Side-chain substitutions in a minibinder against Zunongwangia profunda geranylgeranylglyceryl phosphate synthase

The starting design is an 86-residue minibinder that lays its second and third helices against a helix and neighbouring loops of geranylgeranylglyceryl phosphate synthase from Zunongwangia profunda. All structures and binding effects here are computed, and are plausible estimates rather than measurements.

Target sequence: MPKILDAIIKASKINKKLLAVLIDPEKFATENYSYFIEKLPEAVTHIFVGGSTATTAQSEVCVDFIKTKTNLPVILFPGDKEQITEKADGILLLSLISGRNPEYLIEQHIKAVPKLLNAGLEIIPTGYLLLDGGNQSAVARVSKTKPIQQDEIELIRNTALAGAMLGKQLVYLEAGSGALIPVSEKVIAEVKRDLNIPLIVGGGIRNATQLKKAYKAGADLVVIGTAFENGEFK

Starting design: SEVEREMAKLTPAQRKLVRLLELLARAKAEKSKLSDEEFIREMMARADRIFKLYGRDVGGISKEEHEAMMRAFRAILERIVRERNQ

A model of the two together, with the target as the first chain:
């Protein structure tokens, strides 16, 4: 079994909760994120690297630096398939199944094949659902798709389950970077109920209370940004 | 200083990339057992590859732009090795 995915699946089966910090290489150079990496909370189990505007060069140097500071798995979370670097441990191969833009369903993946075949990365097929987070997300803008409204529970649930039936190994519910409203507990619970693969939740989770609510509702892995309020993790 | 003079010749995007390489070089210098000359040579080779990737990312850069980034980074590396020898 793939090393990263196998560990996530095993953690899910024993209800061991996982935590990822998302690092944007574009912001890494200018916001002094190197200091943040040195002081990661002990609860952090994974590093995700990705951003809407990060270049391949920025991503590679950022990942290389992160690996000098931690032994945690470093997983690419690319906004664009051109942001692939072999310095990472794995990649979430995201298909934006909440939308109907073929560029983000399959075309970016086709373009990425030559890089991926030679990169030695663990490739993790991921069904990626953009949900409305109360603001205009970078994902919606870049992908030219509309987020699913969080009260459309059946659509969200069936989209995630269809992704799993089509062979996705993870489902990622995304409220958007900077979301005002994170993915609701009701959405998480309804999706998790019949989902037989691990569930990732991200966007707008800013504090320990929101984090605990996401886990209690059924999230297996929660993604937080560098602006996460560490007050209860001191 | 020579670092500030060379960095001033770069675009904001190029400065961001060179600063990111500086962070990497400082982290590697802490753990490197290479001589100063070998360390600079290794890091300059990495920078050359990274700046070529950057050129592809942005649709091309001139030879002069590439060389300016290389000069800025070399100045940074020379400062790093001087500092670690103090």
């Amino acid at each position: 079994m793939p090393k990263i995915l196998d560990a996530i699946i095993k953690a899910s089966k024993i209800n061991k909760k996982l935590l990822a910090v998302l690092i944007d290489p574009e912001k890494f150079a200018t916001e002094n994120y190197s200091y943040f990496i040195e002081k990661l909370p002990e609860a952090v189990t994974h590093i995700f690297v990705g951003g809407s505007t990060a270049t391949t060069a920025q991503s590679e140097v950022c990942v290389d630096f992160i690996k000098t500071k931690t032994n945690l798995p470093v997983i690419l979370f690319p906004g664009d398939k051109e942001q692939i670097t072999e310095k990472a441990d794995g990649i979430l191969l995201l298909s934006l199944i909440s939308g109907r833009n073929p560029e983000y369903l399959i075309e970016q993946h086709i373009k990425a094949v030559p890089k991926l075949l030679n990169a030695g990365l663990e490739i993790i097929p991921t069904g990626y659902l953009l949900l409305d987070g109360g603001n205009q997300s970078a994902v919606a803008r870049v992908s030219k798709t509309k987020p699913i409204q969080q009260d459309e529970i059946e659509l969200i649930r069936n989209t995630a389950l269809a992704g799993a039936m089509l062979g996705k190994q993870l489902v990622y519910l995304e409220a958007g970077s900077g979301a005002l409203i994170p993915v609701s507990e009701k959405v998480i619970a309804e999706v998790k109920r019949d989902l037989n693969i691990p569930l990732i939740v991200g966007g707008g989770i800013r504090n320990a209370t929101q984090l605990k609510k996401a886990y209690k509702a059924g999230a297996d892995l929660v993604v937080i940004g560098t602006a996460f309020e560490n007050g209860e993790f001191k | 200083s020579e670092v500030e003079r060379e960095m001033a010749k770069l675009t904001p995007a190029q400065r961001k990339l060179v600063r990111l390489l500086e962070l990497l070089a400082r982290a590697k210098a802490e753990k490197s057992k290479l001589s100063d000359e070998e360390f600079i040579r290794e890091m300059m080779a990495r920078a050359d590859r990274i700046f070529k990737l950057y050129g592809r990312d942005v649709g091309g850069i001139s030879k002069e732009e590439h060389e300016a980034m290389m000069r800025a980074f070399r100045a940074i590396l020379e400062r790093i090795v001087r500092e670690r020898n103090q």

On binder helix 2, Leu20, Leu21, Leu23, Leu24 and Ala27 cover a nonpolar target patch that includes Phe28, Ala29, Val61 and Phe65. At its edges, binder Lys16 pairs with target Glu26, and binder Lys28 with target Asp64. From helix 3, Arg46 also reaches target Asp64, while Ile50 rests on target Glu60 and Val61.

The first step examines L53Q/D57E in helix 3, where Leu53 touches target Ala57 and Asp57 hydrogen-bonds to target Thr55, Thr56 and Ala57. Predicted binding is slightly enhanced, and both substitutions are kept. Gln53 still touches target Ala57, and Glu57 retains the bonds to target Thr56 and Ala57, although it lies near the like-charged target Glu82. The contacts do not explain the small gain.

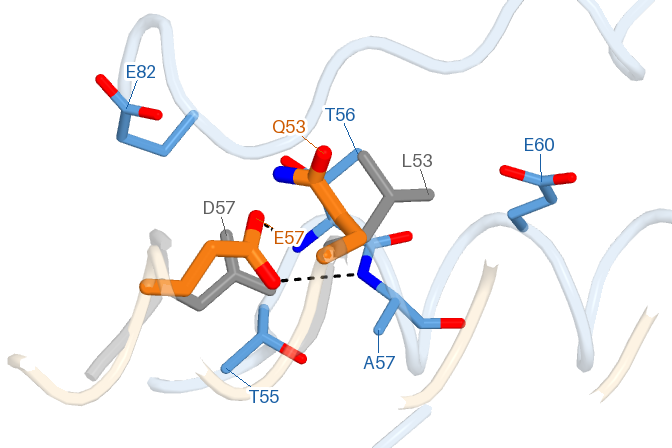
L53Q/D57E near target Thr55, Thr56, Ala57 and Glu82, with old side chains gray, new ones orange and target residues blue. In every panel, a dashed line is a polar contact in that particular model; the text goes by what most predictions agree on, which may be fewer bonds.

Step 2 is L20Q/R41Q. Leu20 lies against target Phe28, Ala29, Gln58, Val61 and Cys62, whereas Arg41 in helix 3 has no lasting contact. This form is predicted to grip about as tightly as the best design so far and is not retained. Gln20 leaves the target helix but hydrogen-bonds to the loop backbone at target Pro25 and Phe28, perhaps offsetting the lost packing. Gln41 stays out of the interface.

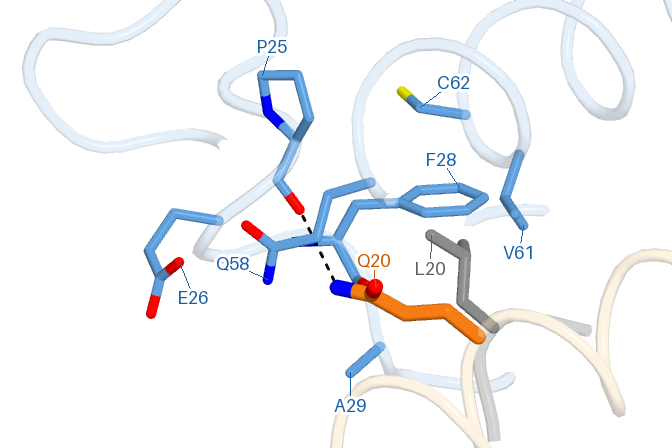
L20Q among target Pro25, Phe28, Ala29, Gln58, Val61 and Cys62.

Step 3 looks at L23V, replacing a leucine that rests on target Phe28 and Phe65. The prediction is reduced binding, so leucine stays. Of the two rings, Val23 reaches only target Phe65, suggesting that it is too short to span them.

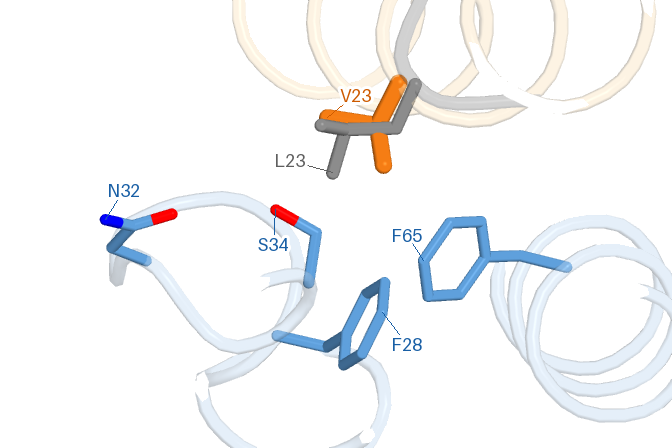
L23V beside target Phe28, Asn32, Ser34 and Phe65.

Step 4 introduces L24I/E57S. Leu24 sits on target Val61, Asp64 and Phe65, and Glu57 meets target Thr55, Thr56 and Ala57. The modelled complex seems far more loosely bound, and the pair is discarded. No reliable binding arrangement emerges, so the new contacts are unknown. A β-branched isoleucine might fit poorly against the target helix, or serine might fall short of its backbone.

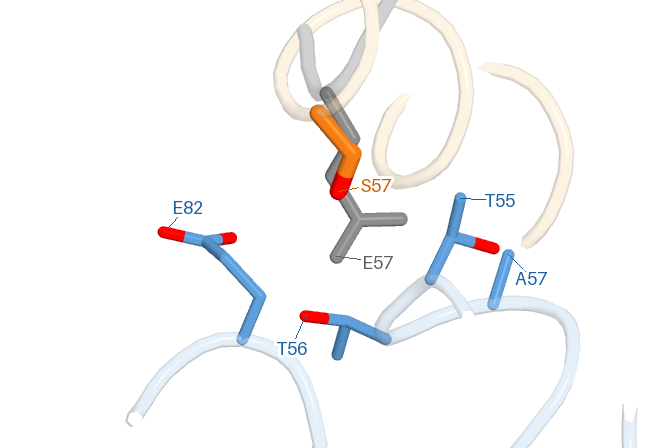
The E57S site with target Thr55, Thr56, Ala57 and Glu82.

Step 5 makes Y54W in helix 3, where the tyrosine only grazes target Ala57. With tryptophan in place, the binder is predicted to outperform the best design so far, and it is carried forward. Trp54 lies against target Thr55 and Ala57, and binder Gln53 gains contact with target Thr56. The larger ring probably covers the start of the target helix more fully.

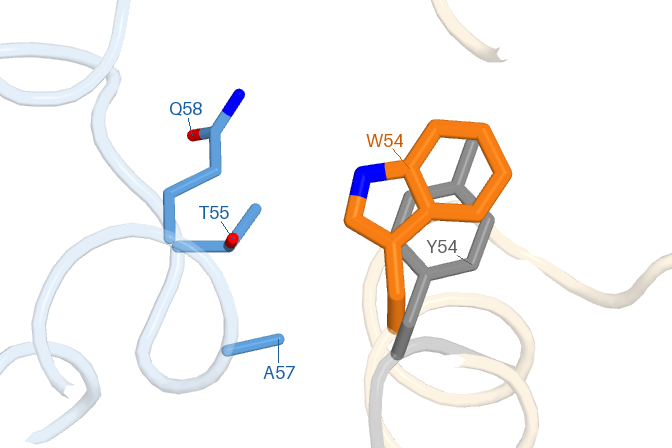
Y54W beside target Thr55, Ala57 and Gln58.

Step 6 examines E30W, at a helix 2 glutamate that forms a salt bridge with target Lys69. Computed binding is essentially unaffected, and Glu30 remains. Trp30 finds no stable partner, which suggests that this peripheral salt bridge contributes little.

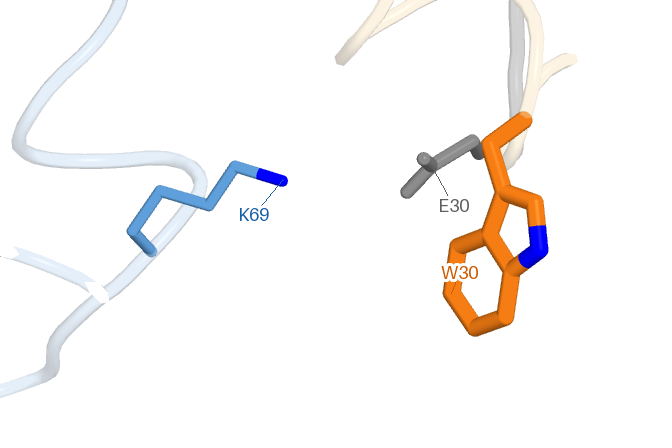
E30W and target Lys69.

Step 7 combines L20Q/L23F. Leu20 spans the target loop and helix, and Leu23 now touches target Phe28, Ala29, Ser34 and Phe65. This form is expected to hold the target about as tightly and is set aside. Gln20 again trades helix packing for backbone hydrogen bonds, while Phe23 keeps the leucine's partners except target Phe28. An aromatic ring appears tolerable here, at least alongside Gln20.

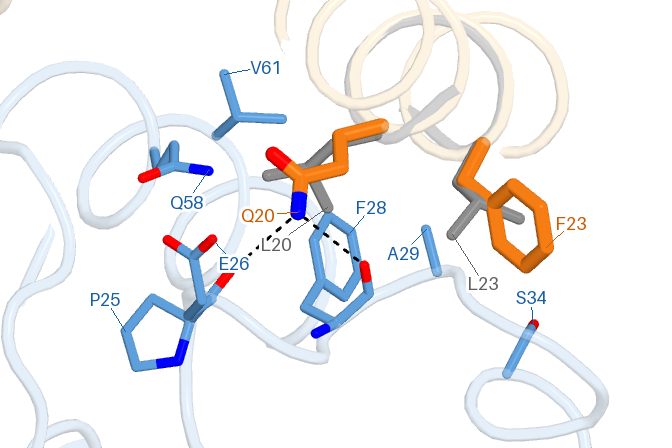
L20Q/L23F with target Pro25, Phe28, Ala29, Ser34 and Val61.

Step 8 turns to L23Y/E57Q, altering the leucine on target Phe28 and Phe65 and the glutamate bonded to the backbone of target Thr56 and Ala57. The prediction is much weaker binding, and neither substitution is kept. Tyr23 retains both rings but loses target Ser34. Gln57 gains a hydrogen bond to target Glu82 but loses that to target Ala57, and binder Lys16 loses its salt bridge. Partial burial of the tyrosine hydroxyl, or loss of a negative charge at the start of the target helix, could contribute.

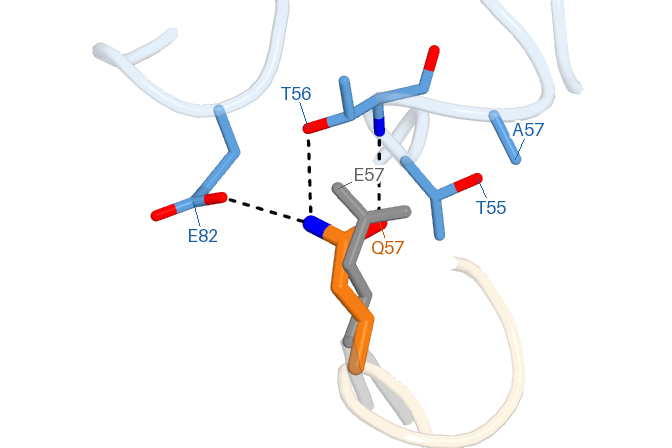
E57Q near target Thr55, Thr56, Ala57 and Glu82.

Step 9 introduces L20N/K31Q in helix 2. Leu20 packs between the target loop and helix, while Lys31 only brushes target Thr68. The modelled complex seems about as tightly bound, so the design is unchanged. Asn20 touches only target Phe28, and Gln31 hydrogen-bonds to the backbone of target Thr68. Either the leucine's broad packing is dispensable or the new contacts compensate.

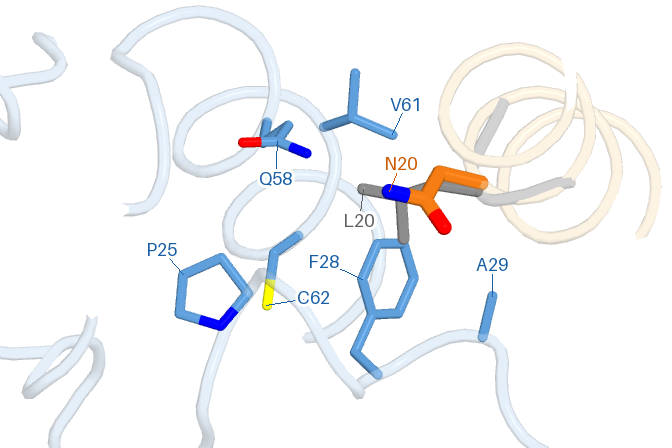
L20N among target Pro25, Phe28, Ala29, Gln58 and Val61.

Step 10 makes E57S alone, removing the glutamate that hydrogen-bonds to target Thr56 and Ala57. With serine in place, the binder is predicted to roughly match the best design so far, and Glu57 stays. Ser57 merely touches target Thr55, so those bonds seem unnecessary here. This casts suspicion on L24I in step 4, although that design lacked Trp54, which may cushion the loss.

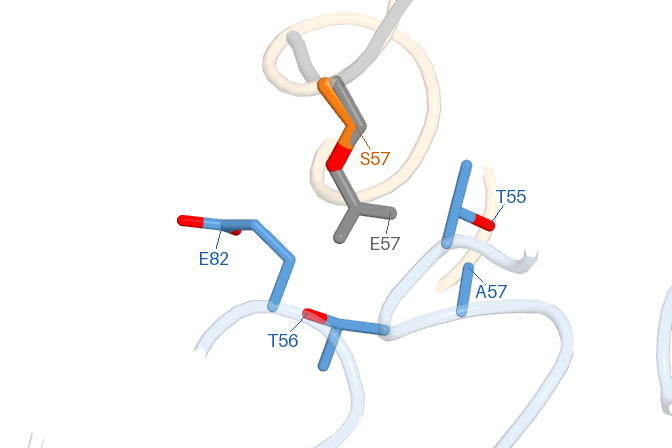
E57S beside target Thr55, Thr56, Ala57 and Glu82.

Step 11 examines L23Y/I50H. Leu23 covers target Phe28, Ala29, Ser34 and Phe65, and Ile50 lies on target Glu60 and Val61. Predicted binding is diminished, and the pair is dropped. Tyr23 touches target Phe28, Asn32 and Phe65 and bonds to the backbone of target Ala29. His50 keeps the isoleucine's partners, while binder Lys28 loses its salt bridge. Both substitutions bring polar groups onto a largely nonpolar surface, which may be costly, but their effects cannot be separated.

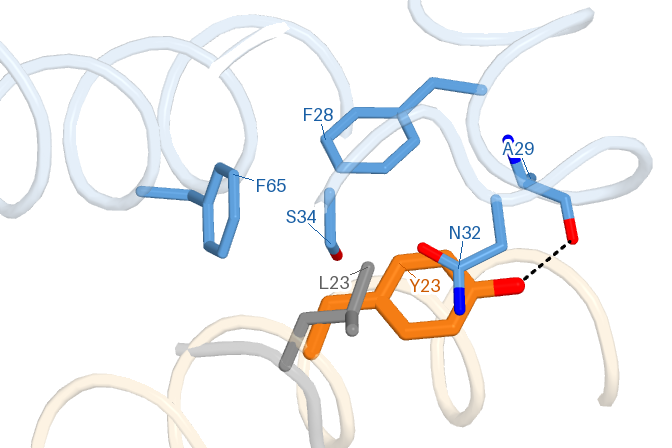
L23Y with target Phe28, Ala29, Asn32, Ser34 and Phe65.

Step 12 is K28L/W54F. Lys28 pairs with target Asp64, and Trp54 covers target Thr55 and Ala57. In the prediction this form probably grips less tightly, and it is not adopted. Leu28 cannot form the salt bridge and scarcely reaches target Thr68, while Phe54 only skims target Ala57, as tyrosine did. This fits a preference for the larger ring, though the lost charge may also matter.

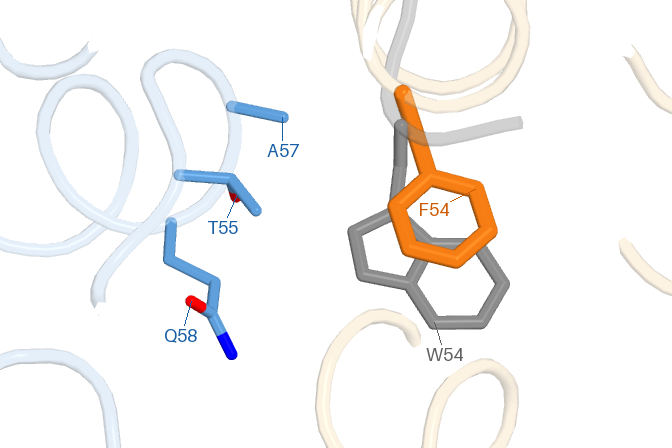
W54F beside target Thr55, Ala57 and Gln58.

Step 13 looks at L20Q/R46Y. Leu20 still spans the target loop and helix, and Arg46 pairs with target Asp64 close to the positively charged target Lys87. The prediction is enhanced binding, and both substitutions are carried forward. Gln20 bonds to the backbone of target Pro25 and touches target Phe28 and Ala29. Tyr46 both lies against target Asp64 and hydrogen-bonds to it, while binder Lys28 and Glu30 lose their salt bridges. Earlier pairs containing L20Q were neutral, so tyrosine packing and relief of charge repulsion are plausible reasons, but R46Y is not tested alone.

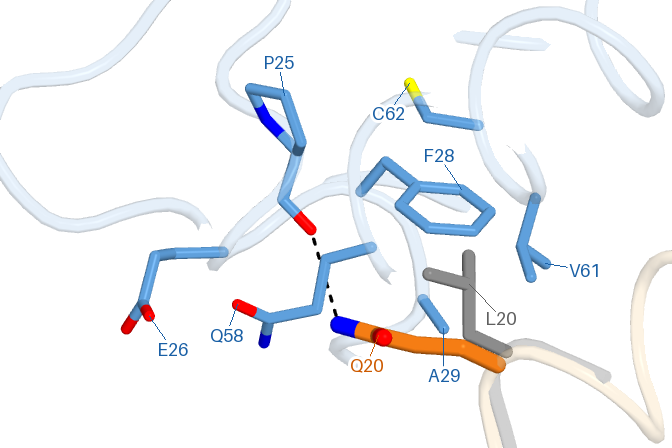
L20Q near target Pro25, Glu26, Phe28, Ala29 and Val61.

Step 14 introduces Y46R/Q53I, replacing the tyrosine on target Asp64 and the glutamine on target Thr56 and Ala57. The modelled complex seems more loosely bound, and the pair is rejected. Arg46 regains its salt bridge along with its proximity to target Lys87. Ile53 keeps the glutamine's partners, but neighbouring Trp54 loses target Thr55. Renewed repulsion or disturbed tryptophan packing could account for the decline.

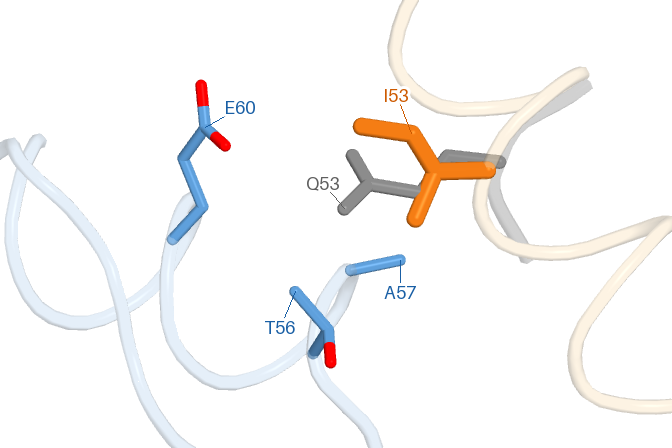
Q53I beside target Thr56, Ala57 and Glu60.

The best design overall comes from step 13. It carries L20Q/R46Y/L53Q/Y54W/D57E, has a confidently modelled interface, and is predicted to bind far better than the starting design.

Final design: SEVEREMAKLTPAQRKLVRQLELLARAKAEKSKLSDEEFIREMMAYADRIFKQWGREVGGISKEEHEAMMRAFRAILERIVRERNQ

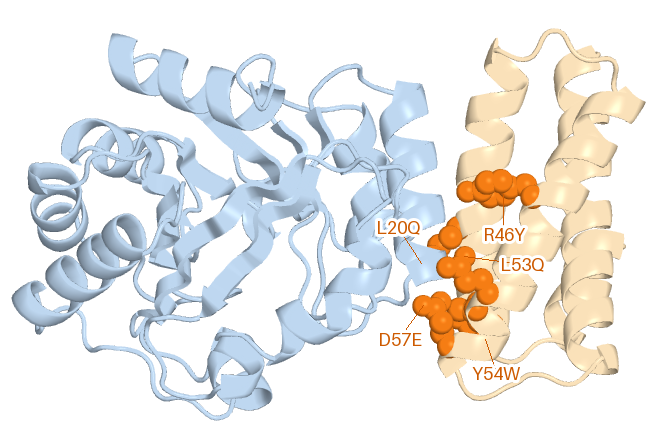
The final complex, with the target pale blue, the binder pale orange and the side chains of L20Q/R46Y/L53Q/Y54W/D57E as orange spheres.

The predictions favor a nonpolar core of binder Leu21, Leu23, Leu24, Ala27 and Ile50 over target Phe28, Val61 and Phe65, with more reach at position 23 than valine offers. The clearest single gain is tryptophan at binder position 54, covering target Thr55 and Ala57. Uncharged polar residues suit the margins, with Tyr46 on target Asp64 and Gln20 at the target loop backbone favored as a pair. Binder Gln53 and Glu57 are slightly favored together, although serine can serve at 57 when Trp54 is present, and the salt bridge from binder position 30 appears optional. The predictions argue against Val23 and, on the evidence of paired substitutions only, against Tyr23, Ile24, His50, Gln57, Arg46 with Ile53, and probably Leu28 with Phe54.